Designing a minibinder against a carboxypeptidase regulatory-like domain

A phenylalanine, its aromatic ring set among mostly polar strand residues and beside a loop of alanine and glycines, was the most distinctive feature of this site. The target was a carboxypeptidase regulatory-like domain-containing protein from Pigmentiphaga litoralis, and the binder was a helical protein of 88 residues. Every structure and binding outcome here was predicted, and none was measured.

Target sequence: MTMTLRISLVLATTAVLWGVMPAQALEAKRAGAIEYVSGGVGDEERAQLNEVRARYNFHLTMAQAGGEYLEGVQVRLTPARQGDKVIEARAEGPQFFAKLPPGEYLLSATYQGKVQSQKVSIANDASANLTLFWPNEGAGKGK

Starting binder sequence: SDLTEEERDKMMDEIVEEQLEIFNKMPNEEAIEMYKAADKDMDESYEIYEELKAAGADPELYEFYLDLNIMYTKMSNKFMKSFMEQNQ

Co-folded model of the target and the binder:
């Protein structure tokens, strides 16, 4: 009886907190077998990403020149090892964190038709951290 | 050739750092033009890579243009980062 009452109080307290919160927690997603999380629009999402950052070994930040937030970058990670599957995901904010197996990758990040490419090396016990900048609004210079 | 992939990557990184040193000494107007040139070369090298790959060219040839694209991507991003830091 006492243990049942304590569990019920915890659930009720949690429900009240959820009822007053203005935003929902970020959810991890999958691209094939790869777990990722993306976001960072606003202070709350940035704080949530900071809390989980250590769970991921690939950290990508995407901005326009001048530092404005970007969202909607198409992220592609192509493993160098033949036979391994290409990882494709759409970034839902300026930050994209992924849990990658150790190995070598080609990052291809596309925003409004403009592709930026980088080689990424994922080692055991280490994280890769990248920041990419796109030109300002109007970067789509014909083609 | 005599160069491994790792040796080529190191050479390209040295070129990027040399160009960044030049960029950092330029007046803003000239720095902007240098950034635009790197950005243009990034796009052009990627276009050539895609065209050669689609045409079934030798992988050594189109991979060279991908390596150029990667170098210019690094260069343009380092230029932009440095330019914003200098003009804060």

In the starting model, the binder's third helix lay along the target strand running from Lys114 to Lys119 and continued to the phenylalanine, Phe133. Acidic residues from all three helices paired with those two lysines. Each step modified the current lead, meaning the best design so far, and was judged against it.

1. Alanine in place of the binder's Lys81 left computed binding about level. The lysine, on the third helix, had only grazed the target's Phe133, and alanine did the same. Its length and charge apparently contributed little, and the starting design remained the current lead.

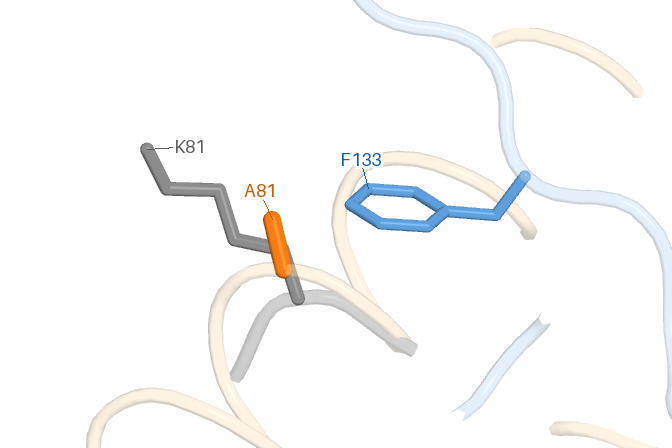
Alanine in place of Lys81 near the target's Phe133, with the old side chain in gray, the new one in orange and the target residue in blue. Only one of the repeated predictions is pictured each time, with dashes for its possible hydrogen bonds; the text counts only contacts that most of the models share.

2. Methionine in place of Asp39, glutamate in place of Tyr46 and arginine in place of Lys81 made a far poorer predicted binder. On the second helix, Asp39 had formed a salt bridge with the target's Lys114, and Tyr46 had rested against its Val115. The variant could not be placed reliably on the target. Losing a charge pair and a hydrophobic contact could explain that, but the three effects were inseparable, and none of the changes was kept.

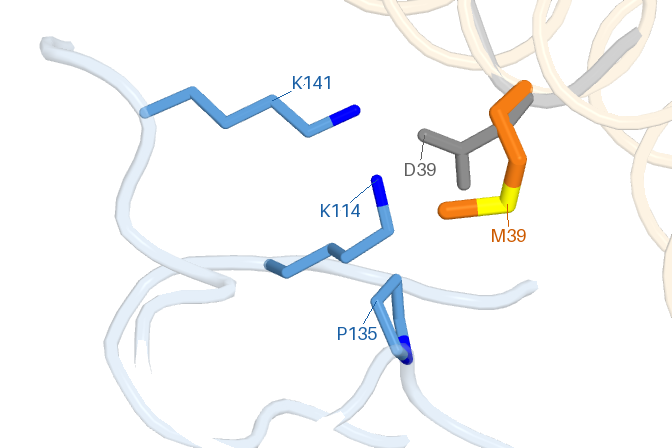
Methionine in place of Asp39, overlaid on the earlier pose, with the target's Lys114, Pro135 and Lys141.

3. With lysine in place of Met84, computed binding went down sharply. The methionine, near the end of the third helix, had lain against the target's Phe133, whereas the variant found no dependable position. Putting a charged group where a nonpolar chain had covered the ring was probably costly. Met84 stayed.

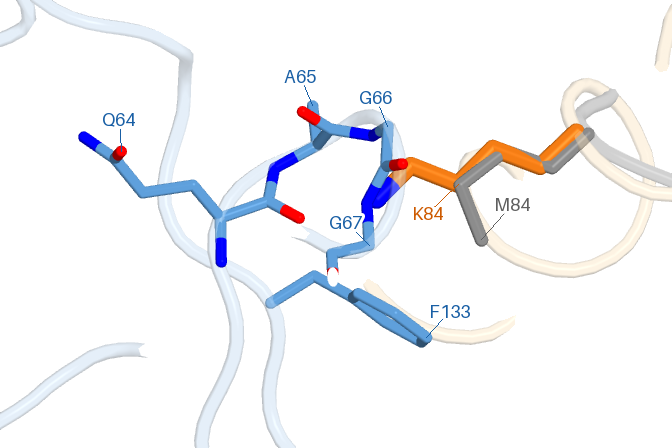
Lysine in place of Met84, overlaid on the earlier pose, with the target's Ala65, Gly66, Gly67 and Phe133.

4. Arginine in place of Met80 gave a much poorer predicted binder. One helical turn before Met84, this methionine had touched both Ala65 and Phe133 of the target. The variant's placement was uncertain, so its contacts could not be read, but a bulky, water-loving guanidinium group seemed ill suited to that nonpolar spot. The current lead was unchanged.

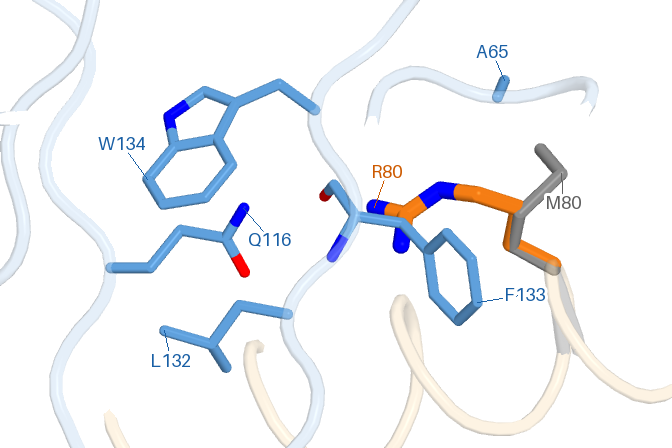
Arginine in place of Met80, overlaid on the earlier pose, with the target's Ala65, Leu132, Phe133 and Trp134.

5. Glutamate in place of Tyr46, this time alone, sent computed binding far down. Where the tyrosine had covered the target's Val115, glutamate hardly reached it. The binder also shifted, and its Asn69 lost a hydrogen bond to the target's Ser117. The aromatic ring, which was retained, probably helped hold the helices in register. This substitution could by itself have accounted for the result of step 2.

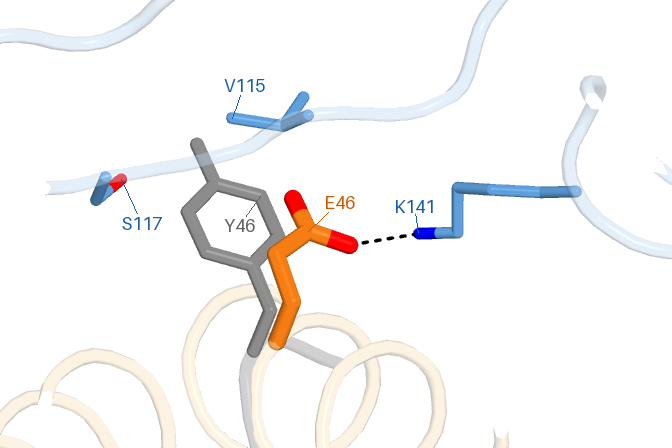
Glutamate in place of Tyr46, with the target's Val115, Ser117 and Lys141.

6. Threonine in place of Glu5, glutamate in place of Asp67 and leucine in place of Met80 together made a poorer predicted binder. Threonine gave up the first helix's Glu5 salt bridge to the target's Lys119. Glu67 preserved its own bridge to that lysine, and Leu80 still met the target's Ala65 and Phe133. The missing charge pair was the most visible difference, though altered fit at the other positions could also have mattered. All three were dropped.

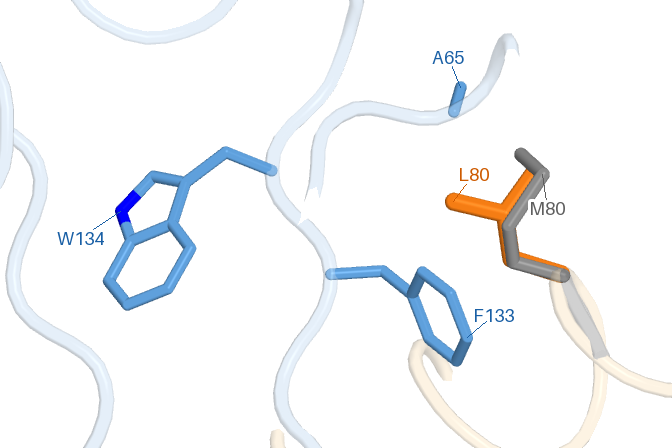
Leucine in place of Met80, with the target's Ala65, Phe133 and Trp134.

7. Phenylalanine in place of Leu66, glutamate in place of Ile70 and tyrosine in place of Lys74 brought computed binding down steeply. Along the third helix, Ile70 had pressed against the target's Ser117 and Lys119, while Leu66 and Lys74 had skimmed its Leu106 and Gln118, respectively. The binder adopted a different pose in which none of the new residues held a lasting contact. No single culprit could be identified, and the set was discarded.

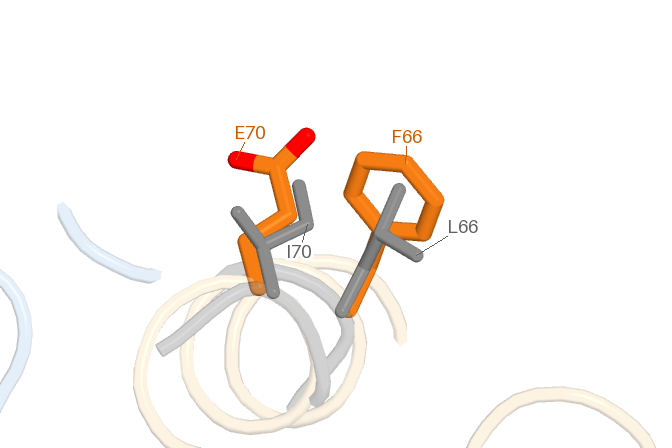
Glutamate in place of Ile70 and phenylalanine in place of Leu66, with the old binder overlaid on the new pose and no target residue near enough to draw.

8. Glutamate in place of Leu66 produced a far poorer predicted binder. The leucine had only brushed the target's Leu106, yet the variant had no convincing placement. So light a contact did not explain so large an effect. Leu66 may have supported the binder's own helix bundle or sheltered neighboring contacts from water, and it stayed.

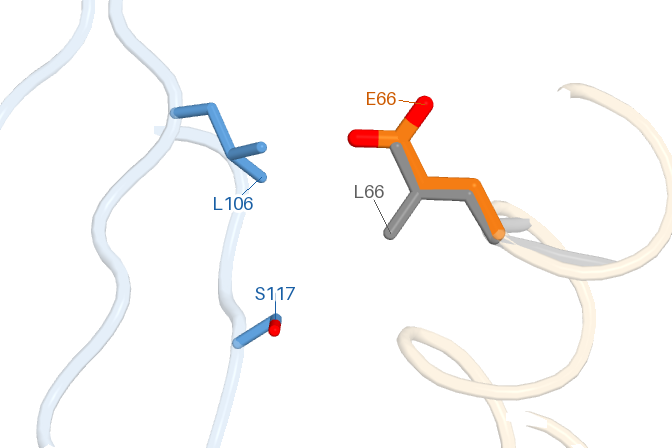
Glutamate in place of Leu66, overlaid on the earlier pose, with the target's Leu106 and Ser117.

9. When glutamine stood in place of Leu66, computed binding again went down a long way. The faint contact with the target's Leu106 gave way to another unreliable pose. Glutamine resembles glutamate but is neutral, so charge alone was an unlikely explanation for step 8. The position more probably needed leucine's nonpolar character or shape. The starting design was still the current lead.

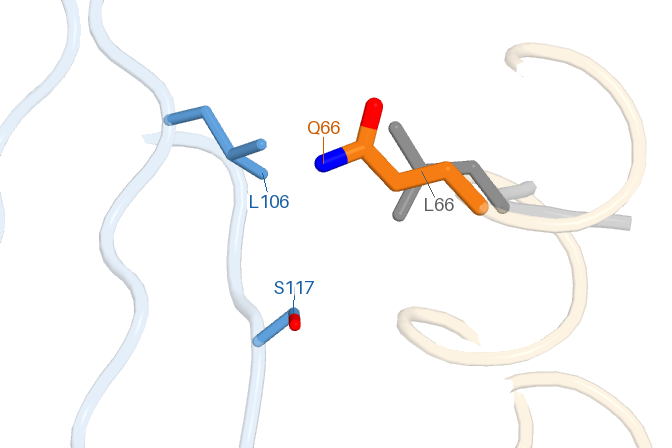
Glutamine in place of Leu66, overlaid on the earlier pose, with the target's Leu106 and Ser117.

10. Asparagine in place of Thr73 made a better predicted binder. Midway along the third helix, threonine had leaned on the target's Gln116, Ser117 and Gln118. Asparagine kept the Gln116 contact and formed a hydrogen bond to the backbone of Ser117. An amide suits exposed strand backbone because it can both donate and accept hydrogen bonds. The binder's Ile70, Lys81 and Met84 also gained contacts with the target's Gln118, Phe133 and Gly67, respectively, suggesting a closer seating of the helix. This variant became the current lead.

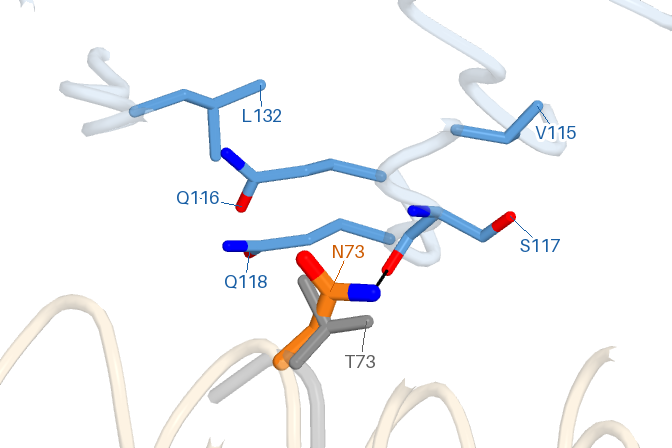
Asparagine in place of Thr73, with the target's strand from Val115 to Gln118 and its Leu132.

11. Glutamate in place of Lys40 left computed binding essentially unchanged. Neither side chain at this second-helix position touched the target consistently, which probably explained why reversing the charge mattered so little. The substitution was not carried forward.

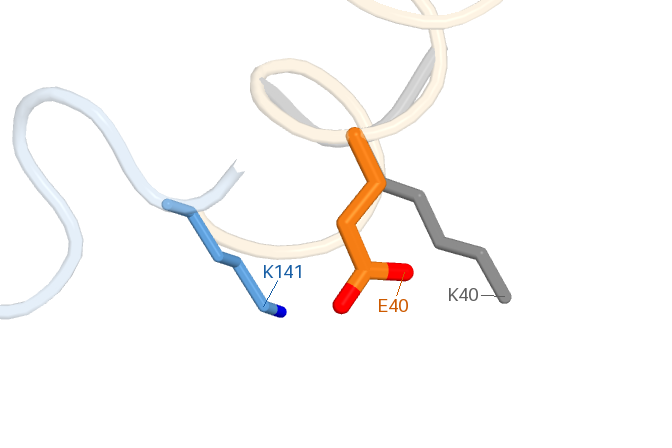
Glutamate in place of Lys40, with the target's Lys141.

12. With glutamine in place of Asn69, computed binding went up. In the current lead, this third-helix asparagine had only just reached the target's Ser117. Glutamine, longer by one methylene group, hydrogen-bonded to both Ser117 and the backbone of Val115. The extra reach apparently outweighed a lost contact between the binder's Ile70 and the target's Gln118. Gln69 joined Asn73 in the new current lead.

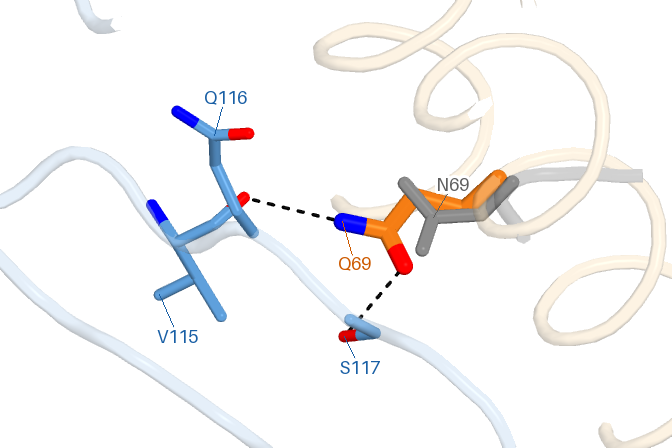
Glutamine in place of Asn69, with the target's Val115, Gln116 and Ser117.

13. Serine in place of Lys74, threonine in place of Met80 and valine in place of Met84 gave neither a better nor a poorer predicted binder. Ser74 turned a glancing contact with the target's Gln118 into a hydrogen bond, and Thr80 still met its Ala65 and Phe133. Val84 lost methionine's contacts with the target's Gly66 and Phe133 and merely grazed Ala65, while the binder's Asp9 settled against the target's Lys119. Gains and losses may have cancelled, and the current lead stood.

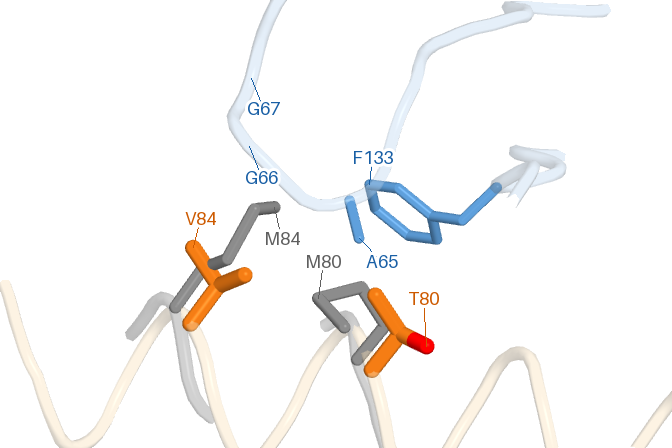
Threonine in place of Met80 and valine in place of Met84, with the target's Ala65, Gly66, Gly67 and Phe133.

14. Glutamine in place of Asp67, glutamate in place of Gln69 and glutamine in place of Asn73 yielded a much poorer predicted binder. Asp67 had paired with the target's Lys119, and the two amides had hydrogen-bonded along its strand from Val115 to Ser117. The variant could not be positioned with any certainty. The changes removed a charge, took away a hydrogen-bond donor and lengthened an amide, respectively, and any of these might have been responsible. None was kept.

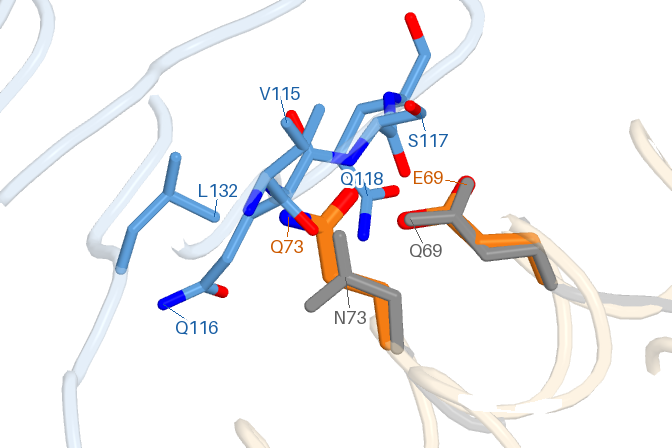
Glutamine in place of Asn73 and glutamate in place of Gln69, overlaid on the earlier pose, with the target's Val115 to Gln118 and Leu132.

15. Glutamine in place of Ile70 drove computed binding far down. Both side chains lay against the target's Ser117 and Lys119, so the contacts alone did not explain the drop. Isoleucine's branched hydrocarbon may have suited the nonpolar stem of the lysine, whereas a partly buried amide would give up water without finding a partner. Ile70 stayed.

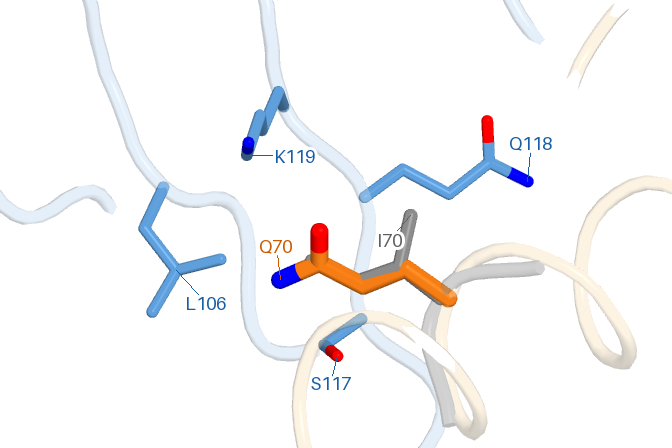
Glutamine in place of Ile70, with the target's Leu106, Ser117, Gln118 and Lys119.

16. Alanine in place of Met42, alanine in place of Lys81 and leucine in place of Met84 made a better predicted binder. Ala42 gave up methionine's light contacts with the target's Lys114, Val115 and Gln116. Ala81 still skimmed the target's Phe133, and Leu84 preserved the contacts with Gly66 and Phe133. On the second helix, Tyr35 now met the target's Ala65 and Asp39 its Pro135, perhaps because reduced bulk let that helix approach. Ala81 alone had made little difference in step 1, but the gain could not be assigned to any one substitution. All three entered the current lead.

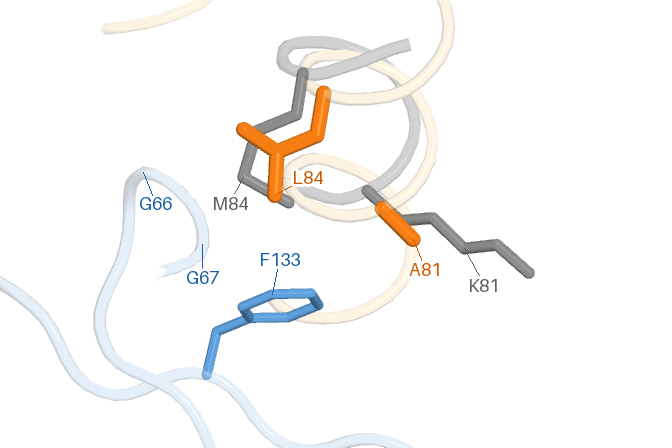
Leucine in place of Met84 and alanine in place of Lys81, with the target's Gly66, Gly67 and Phe133.

17. Computed binding went down with glutamine in place of Asn77. Like asparagine, it hydrogen-bonded to the target's Gln116 and the backbone of Phe133 and touched Leu132. It added packing against Phe133, and the binder's Ile70 and Asn73 gained contacts too. However, the new Tyr35 and Asp39 contacts vanished, as did the salt bridge from Asp67 to the target's Lys119. The longer side chain may have kept its local bonds by nudging the binder out of place. Asn77 was retained.

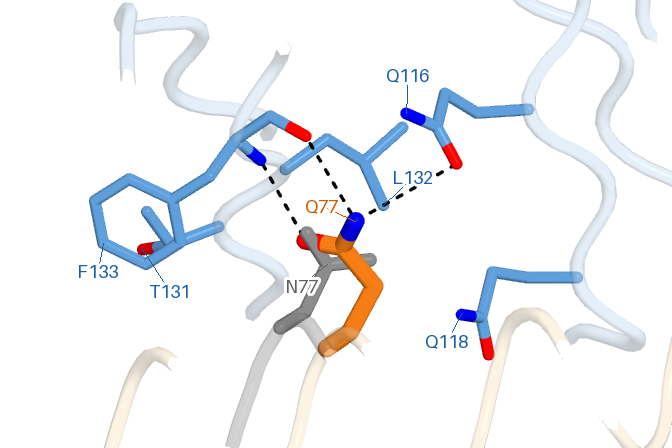
Glutamine in place of Asn77, with the target's Gln116, Gln118, Leu132 and Phe133.

18. Histidine in place of Ile70 was a far poorer predicted binder's only change. It kept isoleucine's contacts with the target's Ser117, Gln118 and Lys119 and added Leu106, so touching more residues did not help. Together with step 15, this suggested that a polar side chain, whether ring or amide, was a poor substitute for a compact hydrophobic one. The current lead held.

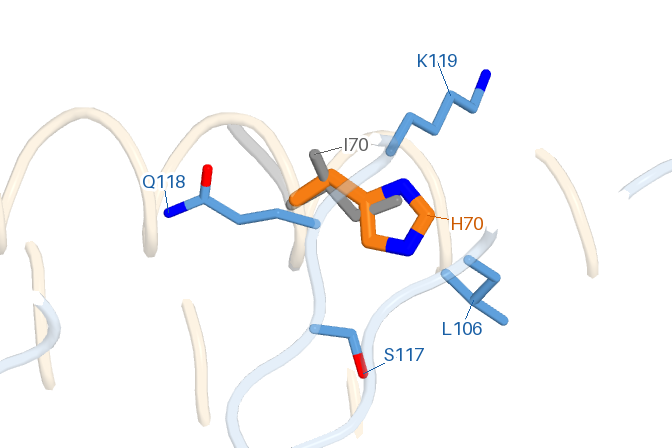
Histidine in place of Ile70, with the target's Leu106, Ser117, Gln118 and Lys119.

19. With glutamate in place of Asp9, computed binding stayed about the same. Both acids formed a salt bridge from the first helix to the target's Lys119, whose flexible side chain could presumably accommodate either length. Asp9 was kept.

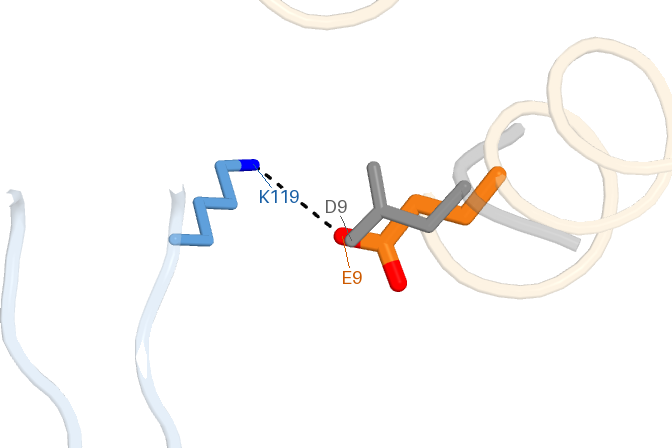
Glutamate in place of Asp9, with the target's Lys119.

The best design overall came from step 16. It carried Ala42, Gln69, Asn73, Ala81 and Leu84, had a confidently modelled interface, and was a far better predicted binder than the starting design.

Final binder sequence: SDLTEEERDKMMDEIVEEQLEIFNKMPNEEAIEMYKAADKDADESYEIYEELKAAGADPELYEFYLDLQIMYNKMSNKFMASFLEQNQ

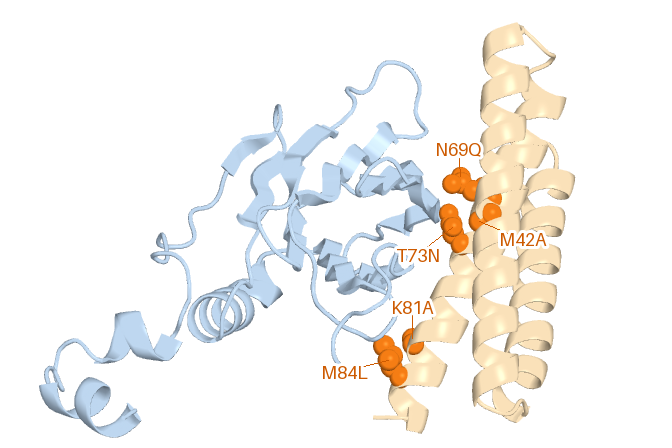
The final complex, with the target in pale blue, the binder in pale orange and the side chains that differ from the start as orange spheres.

For this target, the predictions favored a helix presenting amides of well-matched length to the strands. These were glutamine at binder position 69, reaching the target's Val115 and Ser117, asparagine at 73 for the Ser117 backbone, and asparagine at 77 for Gln116 and the Phe133 backbone. Around them, the models preferred hydrophobic support from the binder's Tyr46, Leu66 and Ile70, and uncharged side chains such as Met80 and Leu84 against the target's Phe133. Acids completed the modelled interface, with the binder's Asp39 and Asp43 facing Lys114 and its Asp9 and Asp67 facing Lys119, although removing one was never tested in isolation.

Binder positions 40 and 81 tolerated the changes tried, and position 9 accepted either acid. The predictions argued against positive charge at 80 or 84, glutamate at 46, polar side chains at 66 or 70, and a longer amide at 77.